Point mutations in a minibinder against beta-hydroxyacyl-ACP dehydratase

The target was beta-hydroxyacyl-ACP dehydratase from Planctomycetota.

Target sequence: MRFRQIDQIIDLVPGESITAKKTVTGGEDYLKDHFPRFAVMPGVLMLESLYQAASLLVRDCVDHKAGLIRFQAAKNVKFADFVQPGQTLEISVSIVKRNENVFTLKATGQKDGKTAVSGRLILEACDIGQSPDAAFCAQYMRQLTGQLKEAASE

Starting binder sequence: DEFDLFIRLAIELAELARRERSRSKRPRALRAIERIFAENGGNLAKAIADLRRYARENGYSLSQ

Predicted starting complex, target first:
Amino acid sequence: MRFRQIDQIIDLVPGESITAKKTVTGGEDYLKDHFPRFAVMPGVLMLESLYQAASLLVRDCVDHKAGLIRFQAAKNVKFADFVQPGQTLEISVSIVKRNENVFTLKATGQKDGKTAVSGRLILEACDIGQSPDAAFCAQYMRQLTGQLKEAASE
Amino acid sequence: DEFDLFIRLAIELAELARRERSRSKRPRALRAIERIFAENGGNLAKAIADLRRYARENGYSLSQ
């Protein structure tokens, strides 16, 4: 399973948009042995957070009938800042275009109100198919969506 | 999925560069990862190939 890069779903508007948060920790996770004075998170972690938020939105749009969200492409990707341990990335994703099961989404990650990463993601919602693993993943992701919404109400 | 593979390899590369503690190699690797993705977002197979080449050229051993 993919490591989690979303802590909370702040808002999910079906068929339209999602806002979410990820707080970078310097504690027990993979950054623990990197506790440098000038810690700089790899930009790919912000990109991963954008993808995970976008995937949650797309899965909801197809009523969790997708076994896989396939990453087709990213366009106009800008890495404008970095996120350090203790900072929170605020993620906003909206659907710009949908053609059947292929979604074009505008995604931004902000730190302290300023854009740190942005781009357009092109994702495909792939049917569950014949695989028991894909069906299990879809059910797991539906449960996870609920958990992330609950985390925000605290 | 090619995006998942790119992310895993990029994190691995960033971790290897971090462990070197070189003041010049670490920032250079982080910037290279960002550039490779930004330039190849429409062709992830090429992005992965470019990432592996960067690693080889700079002495990093990435997993398969």

All structures and binding outcomes reported here were predicted by computation, and none was measured.

The first trial, A10R in helix 1 of the binder, gave a far lower predicted affinity than the parent sequence. The alanine had rested against target V44, whereas the arginine variant could not be placed reliably on the target. A long, charged side chain probably did not fit where a methyl group had met a nonpolar surface.

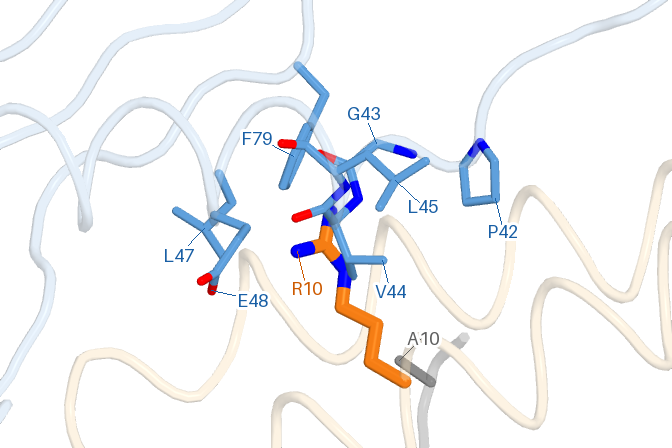
A10R laid onto the parent pose near target P42, V44 and L47, with the old side chain gray, the new one orange and target residues blue. Dashes in these pictures mark polar contacts in a single prediction; the text goes by what most predictions agree on, which may be fewer bonds.

E34W, in helix 2, made the modelled interaction much weaker. The glutamate had lain against target G43 and F79, and with tryptophan no dependable binding mode emerged. The rigid indole may have been a poor match for the space beside these residues.

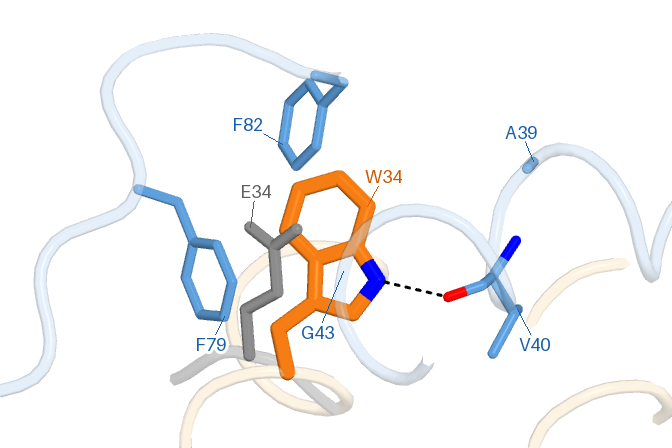
E34W beside target G43, F79 and F82.

E34A was also predicted to be highly damaging, and left the binder's position uncertain. Because alanine is small, crowding alone could not explain both results. The glutamate's flexible chain along target G43 and F79, or its polar tip, probably supplied something that neither replacement could.

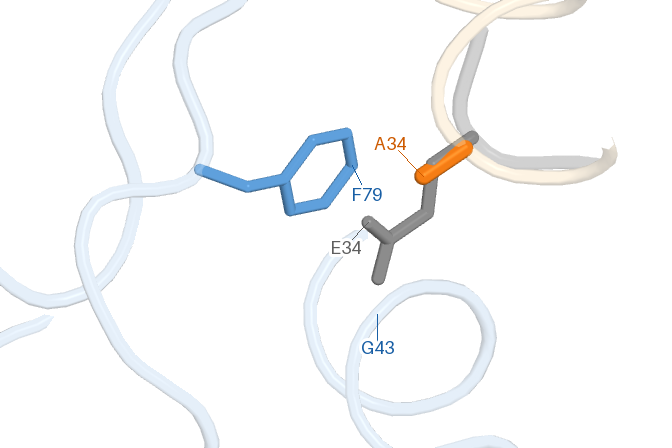
E34A with target G43 and F79.

F3L, near the start of helix 1, was expected to reduce affinity sharply. Binder F3 had contacted target R2, L47, Y51 and F71, while the leucine variant yielded no trustworthy complex. Leucine is also hydrophobic, so this partly aromatic patch seemed to need the size or flat face of the ring.

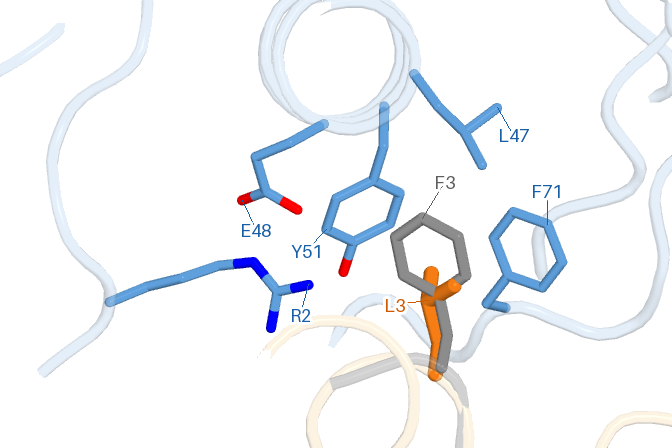
F3L laid onto the parent pose among target R2, L47, Y51 and F71.

With R19K, late in helix 1, predicted affinity was essentially unchanged. The arginine had made no consistent contact, and the lysine only grazed target H34. Binder R18 also came near the like-charged target R37, without an evident net cost. The exchange preserved a positive charge at the margin of the interface, but brought no gain and was not kept.

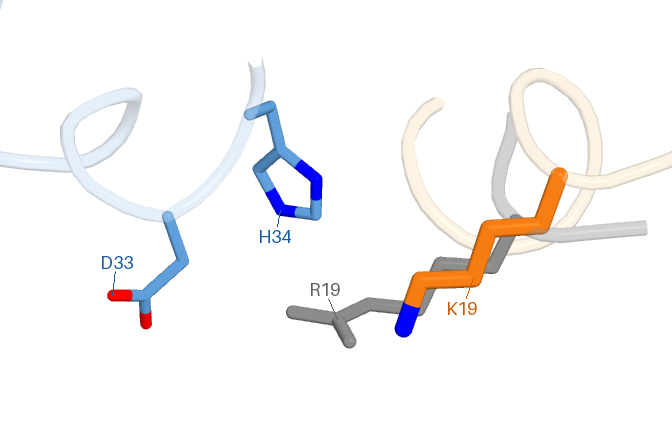
R19K near target D33 and H34.

The modelled interaction became far weaker with I7R in helix 1. The isoleucine had sat against target V44, and the variant had no well-defined placement. As at position 10, the likely cause was the exchange of a nonpolar contact for a charged group that is costly to shield from water.

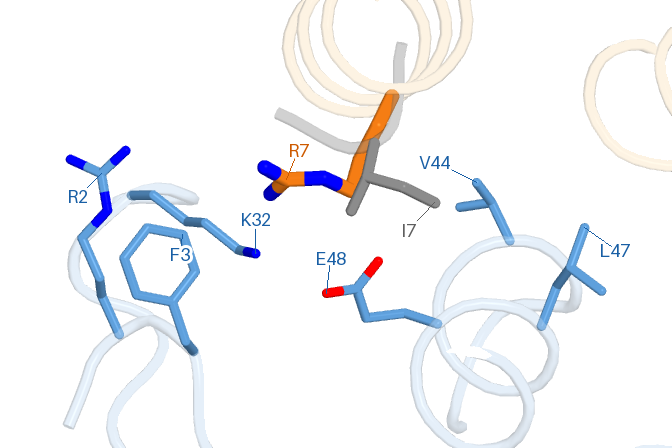
I7R with target F3, V44, L47 and E48.

E15Q, also in helix 1, was predicted to be tolerated without benefit. The glutamate had leaned on target H34 and hydrogen-bonded to it, but lay close to the negative charge of target D33. Glutamine lost both the bond and the repulsion, making only faint contact with target D29, Y30 and D33. The two effects may have cancelled, and the parent sequence was retained.

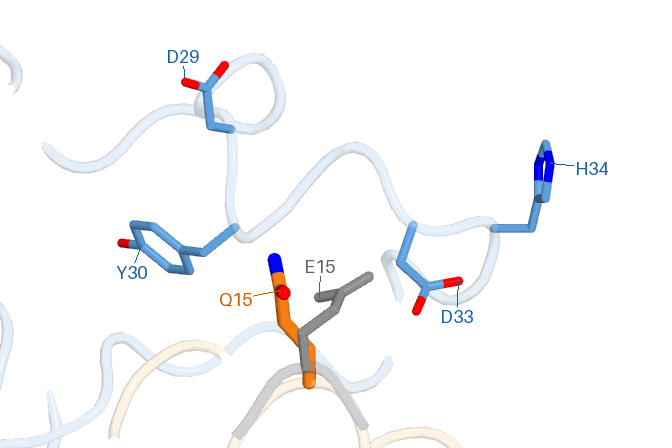
E15Q near target D29, Y30, D33 and H34.

Predicted affinity was higher with P27I, early in helix 2. The proline had no persistent contact with the target. Isoleucine brushed target F82, and binder L30, a helical turn away, now settled against the same ring. Replacing the constrained proline may have let the helix present more nonpolar surface to F82. This variant became the parent sequence.

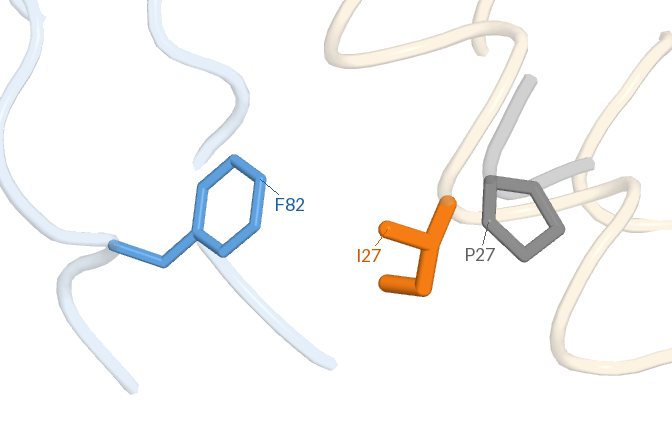
P27I and target F82.

R19Q left the modelled interaction about as strong as before and was not adopted. Neither the arginine nor the glutamine engaged the target consistently. Together with the lysine result, this suggested that position 19 needed neither arginine itself nor a positive charge.

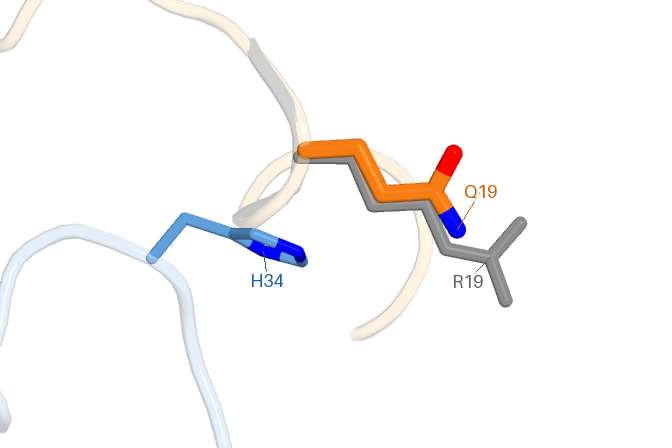
R19Q near target H34.

R26E, in helix 2, was expected to enhance affinity. Neither side chain made a lasting contact with the target, and two contacts elsewhere were lost, those of binder I7 with target F3 and binder E34 with target G43. The contacts therefore did not explain the gain. One possibility is that glutamate stabilized the start of the helix, where negative charge is generally favorable, in a stretch rich in basic residues. R26E joined P27I in the parent sequence.

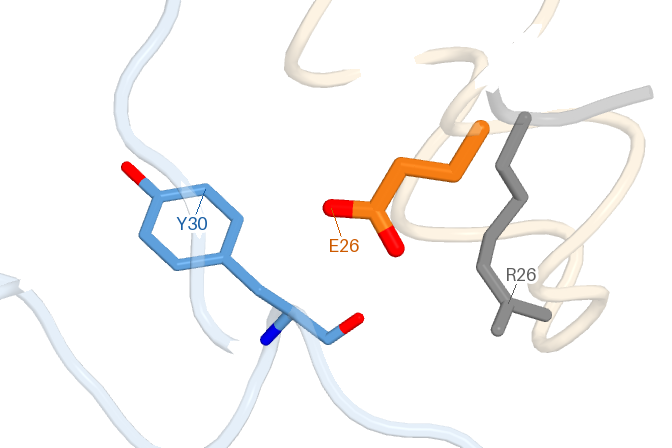
R26E near target Y30.

R23I, at the start of helix 2, lowered predicted affinity and was discarded. The arginine had skimmed target A39 and V40, whereas the isoleucine lay against target F38. The new hydrophobic contact was not enough to improve the design, perhaps because a flexible polar residue suited this peripheral site better than a branched nonpolar one.

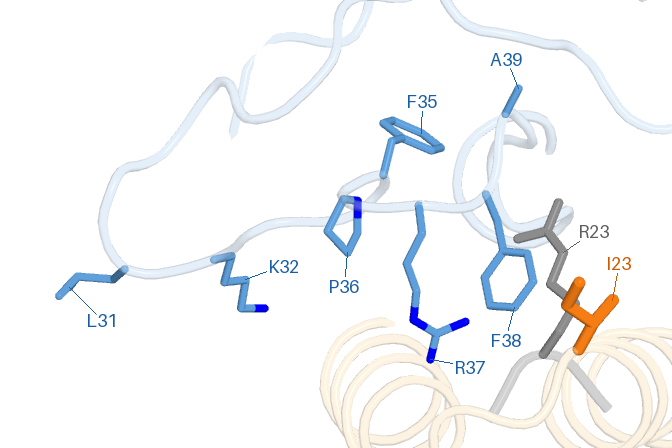
R23I beside target F35, R37, F38 and A39.

R21G, in the loop between helices 1 and 2, had no appreciable effect on the modelled interaction and was not carried forward. Neither residue held a contact with the target, which was consistent with the arginine side chain being dispensable.

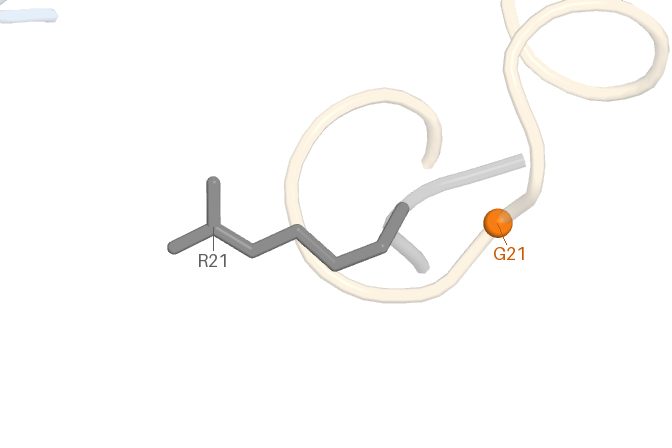
R21G with the parent binder laid onto the variant's pose, and no target residue close enough to be drawn.

I33R, in helix 2, was predicted to be severely damaging. The isoleucine had made only slight contact with target V44, yet the arginine variant could not be positioned with confidence. The charge may have been unwelcome beside V44, or the isoleucine may have helped hold the binder's helices together.

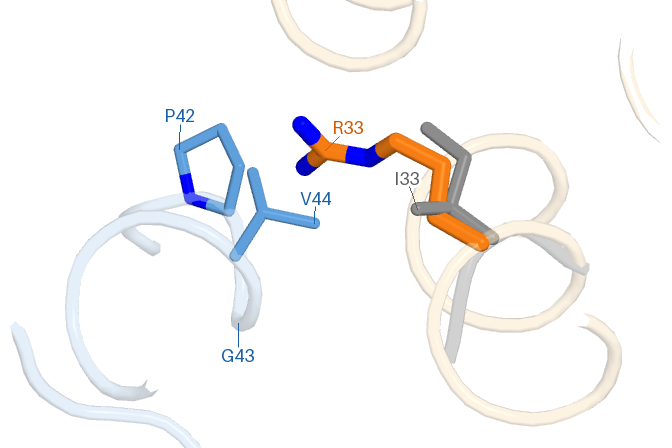
I33R laid onto the parent pose near target P42, G43 and V44.

Predicted affinity fell steeply with F6S in helix 1. The phenylalanine had only just reached target V44, and with serine the binding mode was unresolved. So light a contact hardly accounted for the loss, suggesting that the ring also supported the binder's own hydrophobic core.

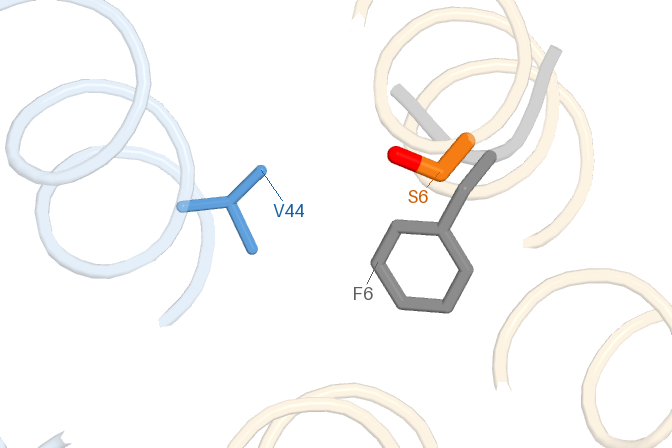
F6S and target V44.

A10M was expected to reduce affinity greatly. In place of the alanine's close fit against target V44, there was no reliable arrangement of the two proteins. Methionine is uncharged and hydrophobic, so this result and A10R together pointed to limited room at position 10.

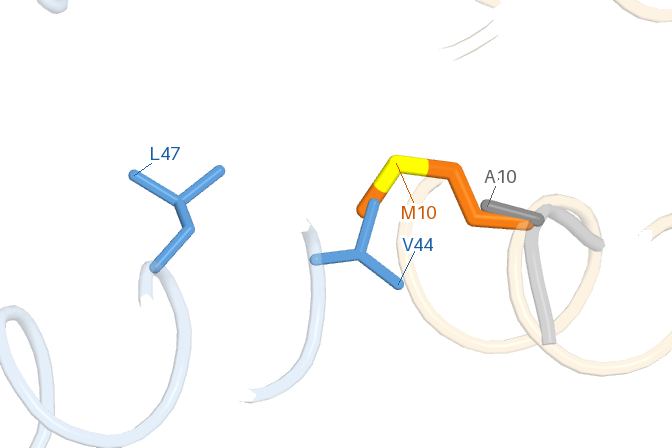
A10M laid onto the parent pose with target V44 and L47.

The modelled interaction was much weaker with E34F. In the parent sequence the glutamate contacted target F79, and the phenylalanine kept this contact while reaching target G43 and M46. Elsewhere, binder I33 drew against target V44, and binder F3 gained target R2 but lost target L47. The added contacts thus brought no advantage and may have come with a less favorable seating of the binder. Tryptophan, alanine and phenylalanine all removed the carboxylate, so its polarity may have mattered, although no salt bridge or hydrogen bond to the target was seen.

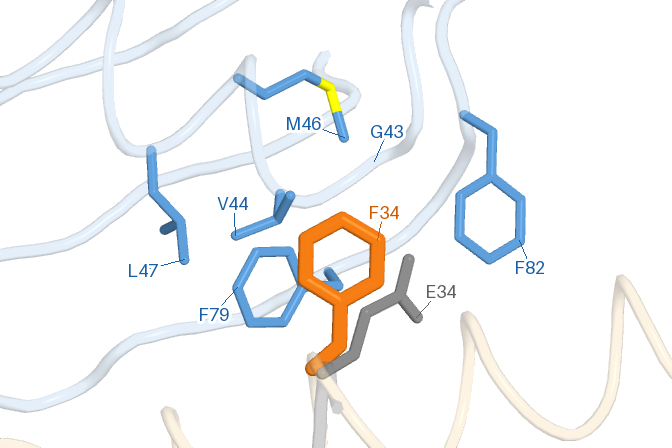
E34F among target G43, V44, M46 and F79.

G41R, in the loop after helix 2, gave a markedly lower predicted affinity. The glycine had formed a backbone-to-backbone hydrogen bond with target A74. In the variant the binder adopted a different pose, with the arginine forming a salt bridge to target E48 and lying against target Y51 and F71. Glycine probably allowed the loop shape and close approach needed for the backbone bond, and the new contacts did not make up for losing the original arrangement.

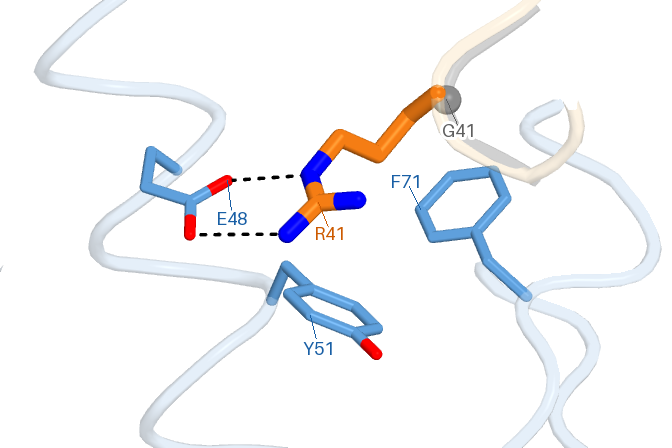
G41R near target E48, Y51 and F71, with the parent binder laid onto the variant's pose.

The best design overall carried R26E and P27I. Its predicted affinity was higher than that of the starting binder, and its interface was modelled with confidence.

Final binder sequence: DEFDLFIRLAIELAELARRERSRSKEIRALRAIERIFAENGGNLAKAIADLRRYARENGYSLSQ

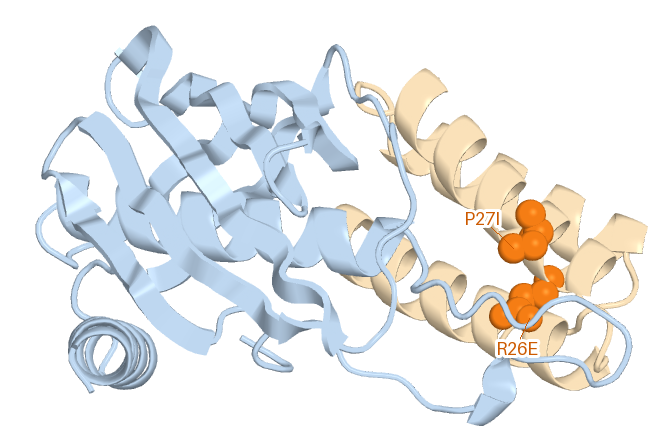
The final complex, with the target pale blue, the binder pale orange and the side chains at mutated positions 26 and 27 as orange spheres.

The predictions favored a largely nonpolar, closely fitted interface. Binder position 3 needed an aromatic ring against target L47, Y51 and F71. Around target V44, the preferred binder residues were a hydrophobic isoleucine at 7 and a small alanine at 10, supported by large nonpolar side chains at 6 and 33. Glutamate was favored at 34 beside target F79, and glycine at 41 for the backbone bond to target A74. Isoleucine at 27 accompanied closer engagement of target F82, which binder L30 and R31 contacted in the final design, while glutamate at 26 helped without a direct contact.

Several other contacts were present from start to finish but were not tested by mutation. Binder F37 lay against target L47, F71, A74 and V77, binder I11 against target F3 and L45, binder A14 against target P42, and binder L44 against target F71. Binder D4 formed a salt bridge with target R2. Binder positions 15, 19 and 21 tolerated the substitutions tried. The predictions argued against arginine near target V44 or at binder position 41, bulk at 10, loss of the rings at 3 and 6, and nonpolar replacements at 23 and 34, even where these made new contacts.